User: The target is an HNH nuclease domain-containing protein from Actinomycetota.

Target sequence: MTTAGPRRAPRAERLRLAVERDGARCVWCGRAFGPLVPPTRDHLVPRVKGGPSWLENEVPACRRCNAERGHRGVVEWLEECGRRGWDPDAGAVERALDALEEAIAERGGQRRARAYVASQQRRLRR

Starting nanobody sequence: QVQLQESGGGLVQAGGSLRLSCTTSGRTNFIYSMSWFRQAPGEEREFVGAINLSDGSTYYADSVKGRFTISRDNAKNTFYLQMNSLKTEDTAVYYCAAGLSGTDLSSPGAVRYWGQGTQVTVSS

Folding the sequences together gives this model.
């Protein structure tokens, strides 16, 4: 029998877990986290587009990148990060999309988020 | 799709030098690292060195530090491995590799795209 995992943890714990999973750097700009650059949780699939508040839908991002991304698509934002000369971790983003897909399949529901993930995966792998 | 093509391999005497080239083509906008790996017969693929494409930082395995240098020519979409003071132990197939992150550059598991390899043979 499988017990609930870290996806049900409080927000602060999920932030810590995301940093442990993806590294102590903003996934979008690559800046190391520290007192001047504290981490936040950025939703891979935005809430307004059906994104769940799950660890699998959260990536560590600095406050600037979280705010500047807004509700932009994952691949659209990655392309913008590259144009700005930043150091995004497209590998972490690809792995996060894959993990979110698996979590949705396991837990069911989340029809809009599932469609969003599939679209972004196709664009990223293209 | 990203394609990587190595060139410049060959036979060289110990103490000599050789420069490998890796030309990239295709959709490269998500490539944030380039690296070199090598594989001798019967051995696992071994990290040689890497460059973070955002800031240009380079990293090398201890066995090649001071002898090998990675550089790039952005105009030609080409990355180089300059190999000096070659030893017979450097004999291997050398692979160009590209990753989607500027971090975790030394792990073969982080590699997204591999080249076909070029043989380097160092004779005594």
């Amino acid at each position: 029998m499988t017990t609930a995992g870290p996806r049900r943890a409080p927000r602060a714990e999920r932030l810590r877990l995301a940093v442990e999973r993806d590294g102590a750097r903003c996934v979008w700009c690559g800046r190391a986290f520290g007192p001047l650059v504290p981490p936040t949780r950025d939703h891979l699939v935005p809430r307004v587009k059906g994104g769940p508040s799950w660890l699998e839908n959260e990536v560590p991002a600095c406050r600037r990148c979280n705010a500047e991304r807004g509700h932009r698509g994952v691949v659209e934002w990655l392309e913008e990060c590259g144009r700005r000369g930043w150091d995004p971790d497209a590998g972490a983003v690809e792995r996060a999309l894959d993990a979110l897909e698996e979590a949705i399949a396991e837990r069911g529901g989340q029809r809009r988020a599932r469609a969003y993930v599939a679209s972004q995966q196709r664009r990223l792998r293209r | 799709q990203v394609q990587l093509q190595e060139s410049g391999g060959g036979l060289v005497q110990a103490g000599g030098s050789l420069r490998l080239s890796c030309t990239t083509s295709g959709r490269t906008n998500f490539i944030y690292s380039m690296s070199w790996f090598r594989q001798a017969p019967g051995e696992e693929r071994e990290f040689v060195g890497a460059i973070n494409l955002s800031d240009g930082s380079t990293y090398y395995a201890d066995s090649v530090k001071g002898r090998f240098t990675i550089s790039r020519d952005n105009a030609k979409n080409t990355f180089y491995l300059q190999m000096n003071s070659l030893k017979t132990e450097d004999t291997a197939v050398y692979y160009c590799a590209a990753g989607l992150s500027g971090t975790d550059l030394s792990s073969p598991g982080a590699v997204r795209y591999w080249g076909q390899g070029t043989q380097v043979t160092v004779s005594s």

Expert: All structures and binding changes here come from a model's predictions for each variant, not from measurements.

User: What does Y32H do? In the binder's CDR1, Y32 rests against target P88.

Expert: Predicted binding is reduced, and the mutant has no reliable placement on the target. Proline often stacks against aromatic rings, and the smaller, more polar histidine may offer it a poorer face.

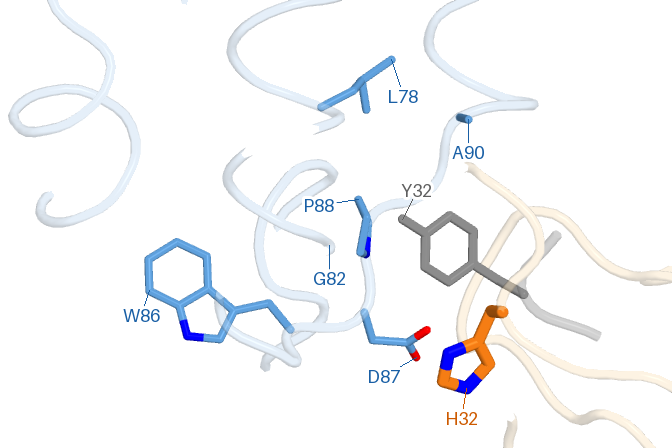
Y32H near target P88 and W86, with the old side chain gray, the new one orange and target residues blue. The close-ups each come from a single predicted structure, whose polar contacts are dashed; the text goes by what most predictions agree on, which may be fewer bonds.

User: And T103W in CDR3, where the threonine contacts target R25?

Expert: It brings a predicted gain and becomes the incumbent, the design that further edits build on. W103 keeps R25 and adds target G30 and D89, so its broad ring probably covers loop surface that threonine cannot reach.

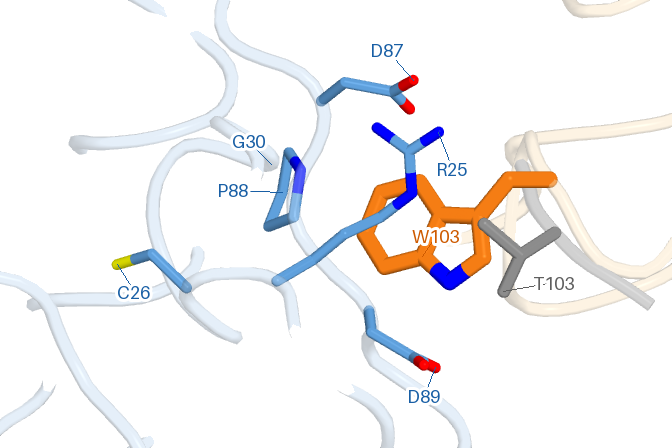
T103W with target R25, G30 and D89.

User: What about Y32L, again replacing the ring on target P88?

Expert: The predicted loss is large, with no dependable bound structure, so Y32 stays. Since neither leucine nor histidine substitutes, the proline seems to favor tyrosine's large, flat ring.

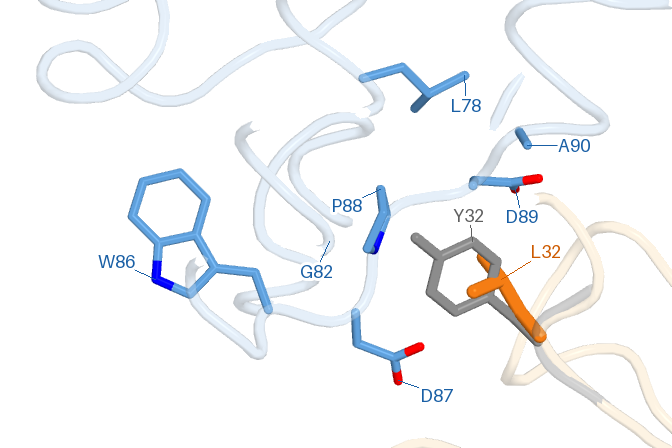
Y32L overlaid on the earlier pose, near target P88.

User: What happens with L100M+W103F? L100 lies against target A90 and G91, with backbone-to-backbone hydrogen bonds to both, while W103 covers target R25, G30 and D89.

Expert: Predicted affinity increases, and both edits are kept. M100 retains the backbone bonds and now touches target A90, E94 and L124, while F103 exchanges target D89 for D87. Flexible methionine may reach farther between the helices, but neither edit can be credited separately.

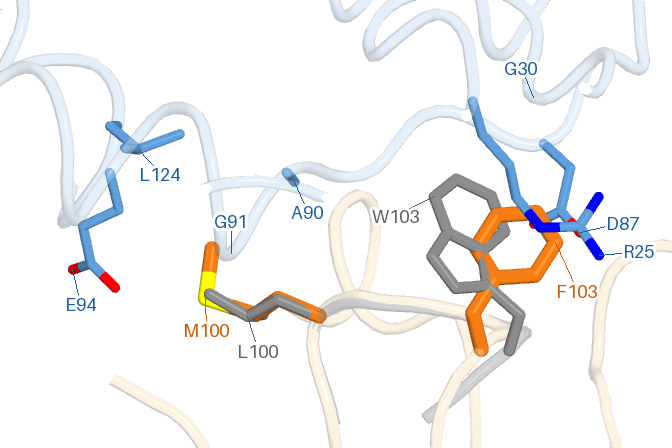
L100M+W103F with target A90, E94, L124, R25 and D87.

User: How does M100W fare in that spot among target A90, E94 and L124?

Expert: It is predicted to impair binding severely. No convincing complex emerges, perhaps because the rigid indole is too bulky for the space methionine occupies.

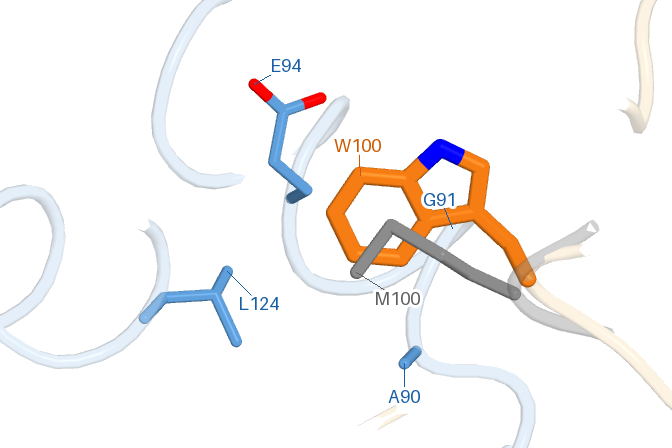
M100W with target A90, G91, E94 and L124.

User: And M100V, putting something smaller against the same residues?

Expert: This too is a large predicted loss, leaving the binder's position uncertain. Valine is short and branches next to the backbone, so it may miss target L124 or disturb the backbone hydrogen bonds.

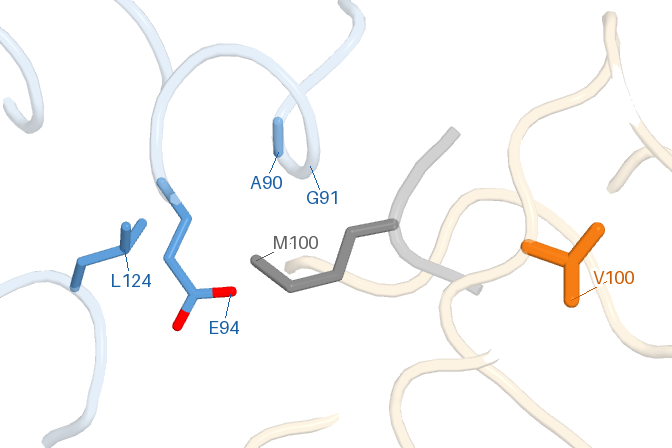
M100V overlaid on the earlier pose, near target A90 and L124.

User: What about R27K+F103W? R27 in CDR1 forms a salt bridge with target E79, hydrogen-bonds to the backbone of target R123 and R126, and leans on R126. F103 touches target R25, G30 and D87.

Expert: Predicted affinity decreases sharply, and neither edit is kept. There is no trustworthy structure to inspect. Tryptophan suited position 103 earlier, which casts suspicion on lysine and its more limited hydrogen bonding, though this mutant does not isolate it.

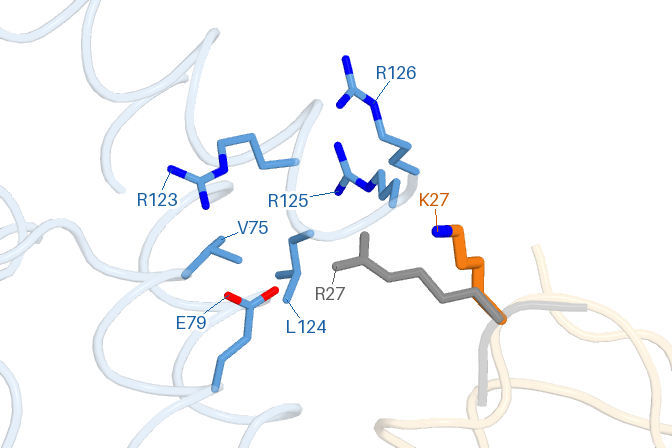
R27K overlaid on the earlier pose, near target E79, R123 and R126.

User: Binder F30, in CDR1, nestles among target V75, L78, E79 and L124. What does F30V do?

Expert: It is predicted to be very harmful. The model finds no settled binding position, plausibly because valine is too small to fill this largely hydrophobic patch on the helices.

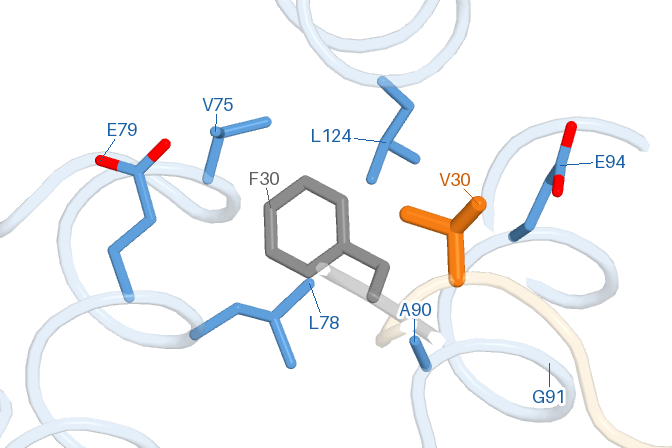
F30V with target V75, L78, E79 and L124.

User: And N29H+M100V? N29 in CDR1 only grazes target E79, while M100 still meets target A90, G91, E94 and L124.

Expert: Predicted binding is greatly reduced, with no reliable complex. M100V did that alone, so little can be said about N29H except that it offers no rescue.

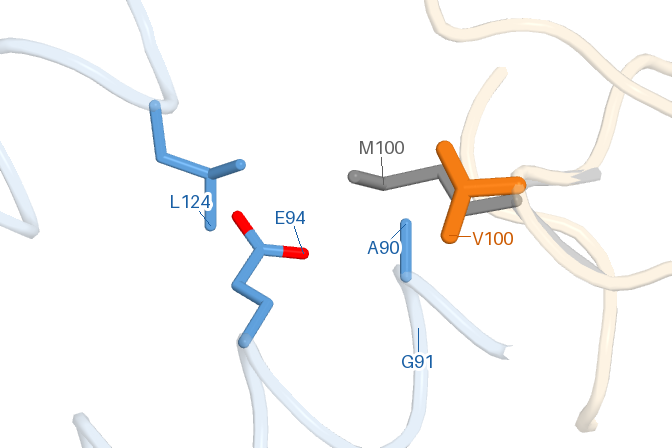
The M100V edit of the pair, overlaid on the earlier pose near target G91 and E94.

User: What does M100D do to that contact with target A90, E94 and L124?

Expert: The result is another large predicted loss, and the binder cannot be placed with confidence. Aspartate would put a short, negative side chain near both hydrophobic L124 and negative E94, a likely mismatch with each.

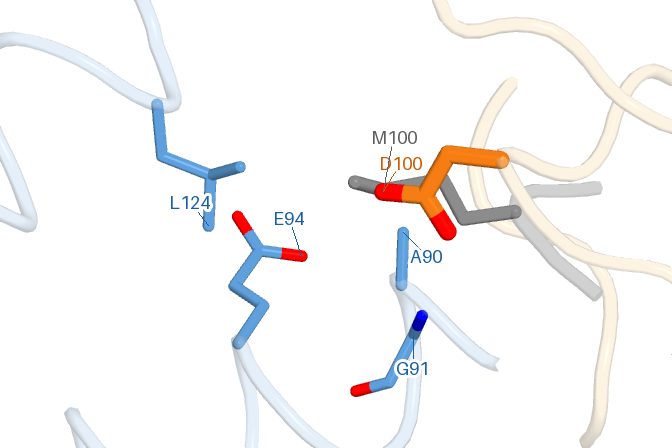
M100D overlaid on the earlier pose, near target E94 and L124.

User: How about R27Y, replacing the arginine that links target E79, R123 and R126?

Expert: It is predicted to improve binding, and this mutant becomes the incumbent. Y27 hydrogen-bonds to target E79 and R126 and lies against R126. The salt bridge appears dispensable when a ring supplies packing and a hydroxyl supplies polar contacts.

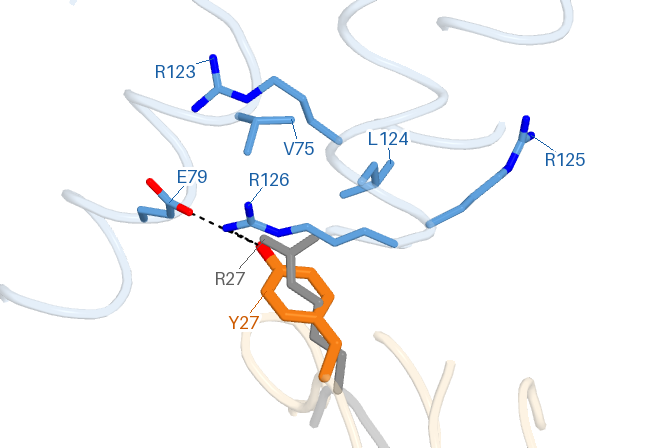
R27Y with target E79, R123 and R126.

User: With Y27 in place, what does M100V do at target A90, E94 and L124?

Expert: Predicted affinity again decreases steeply, with no clear bound arrangement. The change in CDR1 apparently does not relax the need for reach at position 100.

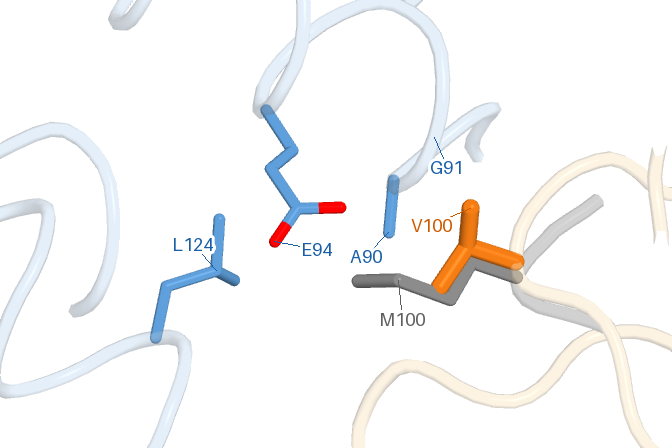
M100V overlaid on the earlier pose, beside target A90, E94 and L124.

User: What about S54Y+R112N? S54 in CDR2 touches and hydrogen-bonds to target D87. R112 in CDR3 forms a salt bridge with target E94 but sits near the like charge of target R125.

Expert: Together they are predicted to be very harmful, and no dependable complex results. Tyrosine might crowd the D87 loop, and asparagine cannot form the salt bridge. Either or both could be responsible.

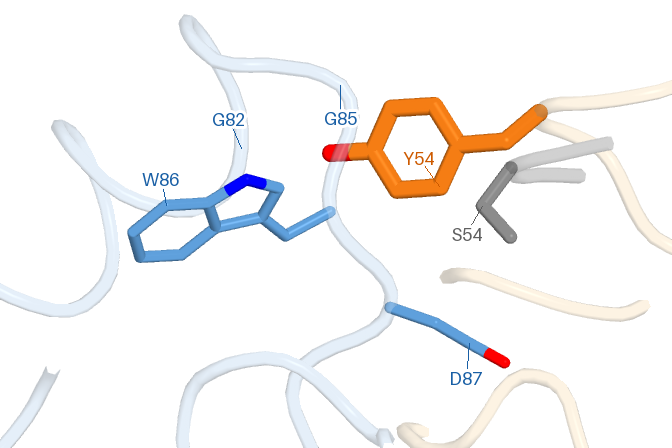
S54Y with target G85, W86 and D87.

User: And Y27M, where the tyrosine bonds to target E79 and R126?

Expert: Predicted binding is much reduced, so Y27 stays. M27 makes no stable contact, probably for lack of comparable hydrogen bonding. Elsewhere, binder S101 gains contact with target D89, but N52 loses its hydrogen bond to target D87 and S54 its packing there, suggesting a wider shift.

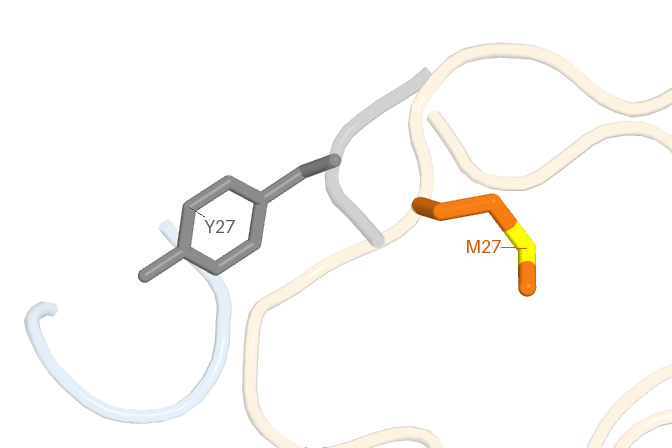
Y27M with the old binder overlaid on the new pose, and no target residue near enough to draw.

User: What does F103Q do? The ring lies on target R25, G30 and D87.

Expert: Predicted binding is essentially unchanged, and the incumbent keeps F103. Q103 still touches R25 and hydrogen-bonds to D87, while binder S101 picks up target D89. These contacts may offset the lost ring packing.

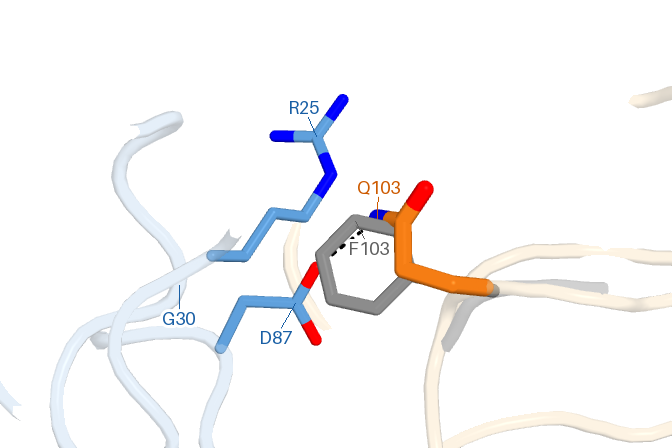
F103Q with target R25, G30 and D87.

User: How does S54F fare, replacing the serine bonded to target D87?

Expert: It gives a large predicted loss. F54 touches target D87 and P88, and binder S101 and R112 gain packing on target D89 and E94, respectively. However, binder positions 52 and 54 both lose their hydrogen bonds to D87, and extra packing seems poor compensation for that carboxylate's polar partners.

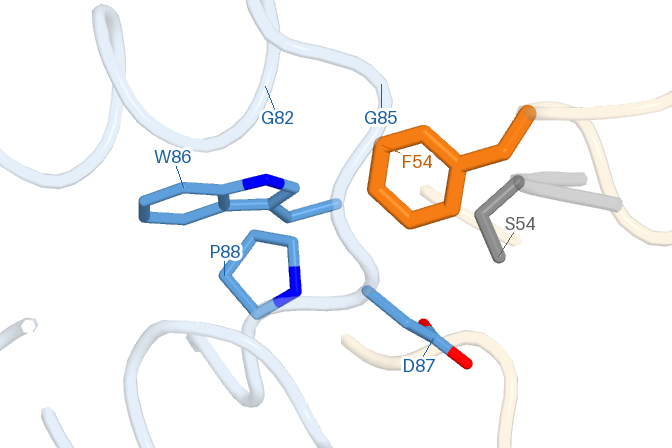
S54F with target W86, D87 and P88.

User: And N52F in CDR2, where the asparagine hydrogen-bonds to target D87?

Expert: It is predicted to impair binding strongly. F52 finds no lasting contact, S54 stops packing on D87, and F103 trades D87 for target D89. A ring with no hydrogen-bond donor probably cannot hold this acidic loop.

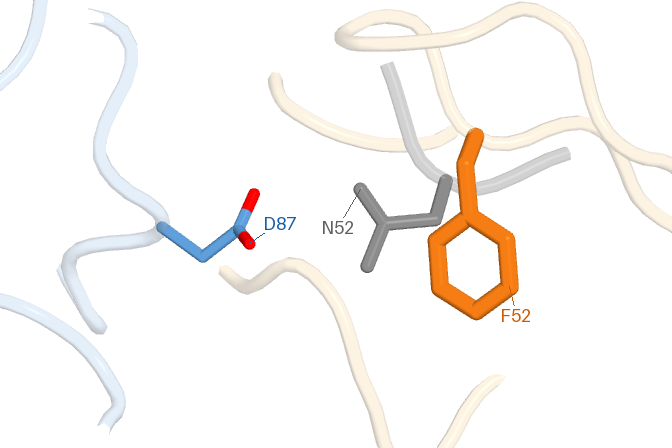
N52F with target D87.

User: What about N52R+S54A? Both old residues hydrogen-bond to target D87, and S54 also rests against it.

Expert: Predicted binding is improved, making this the incumbent. R52 forms a salt bridge with D87, while A54 stays in contact with it. The charge pair may make serine's hydroxyl unnecessary, although neither edit is tested alone.

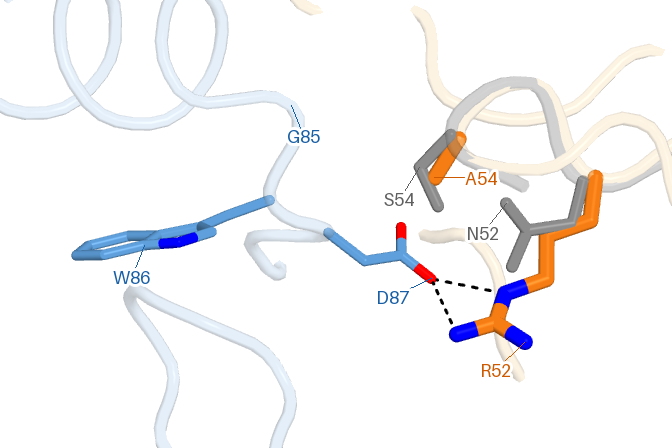
N52R+S54A with target G85, W86 and D87.

User: Which design is best overall, and what does this target want from a binder?

Expert: The best carries R27Y+N52R+S54A+L100M+T103F. Its predicted binding is greatly improved over the start, and its interface is modelled with confidence.

Final sequence: QVQLQESGGGLVQAGGSLRLSCTTSGYTNFIYSMSWFRQAPGEEREFVGAIRLADGSTYYADSVKGRFTISRDNAKNTFYLQMNSLKTEDTAVYYCAAGMSGFDLSSPGAVRYWGQGTQVTVSS

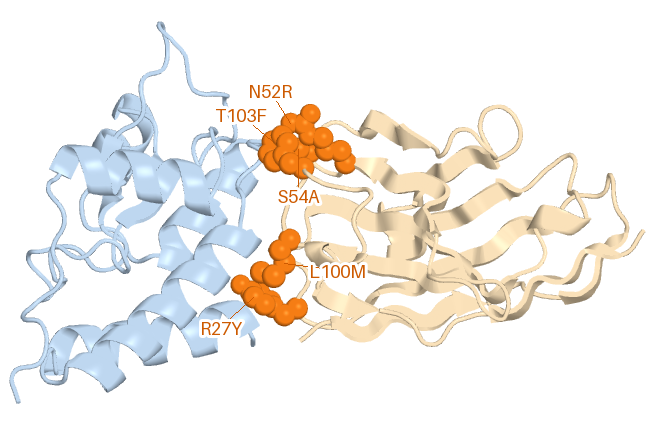
The whole final complex, with the target pale blue, the binder pale orange and side chains that differ from the start as orange spheres.

Against the target's helices, the predictions favor a large hydrophobic ring at binder position 30, covering target V75, L78, E79, A90 and L124. They also favor a long, flexible methionine at 100, its backbone bonded to target A90 and G91. Nearby, position 27 does best with tyrosine, which hydrogen-bonds to target E79 and R126. Binder R112 pairs with target E94, and framework Q1 makes backbone bonds to target R125 and R126, though neither contribution is isolated.

Along the target's loops, the predictions favor tyrosine at binder position 32 for target P88, and a polar partner for target D87, best supplied by arginine at 52 together with a small alanine at 54. Position 103, on target R25, is more permissive: tryptophan outperforms threonine, and glutamine roughly matches phenylalanine.

The predictions argue against valine, aspartate or tryptophan at 100, valine at 30, histidine or leucine at 32, methionine at 27, and phenylalanine at 52 or 54.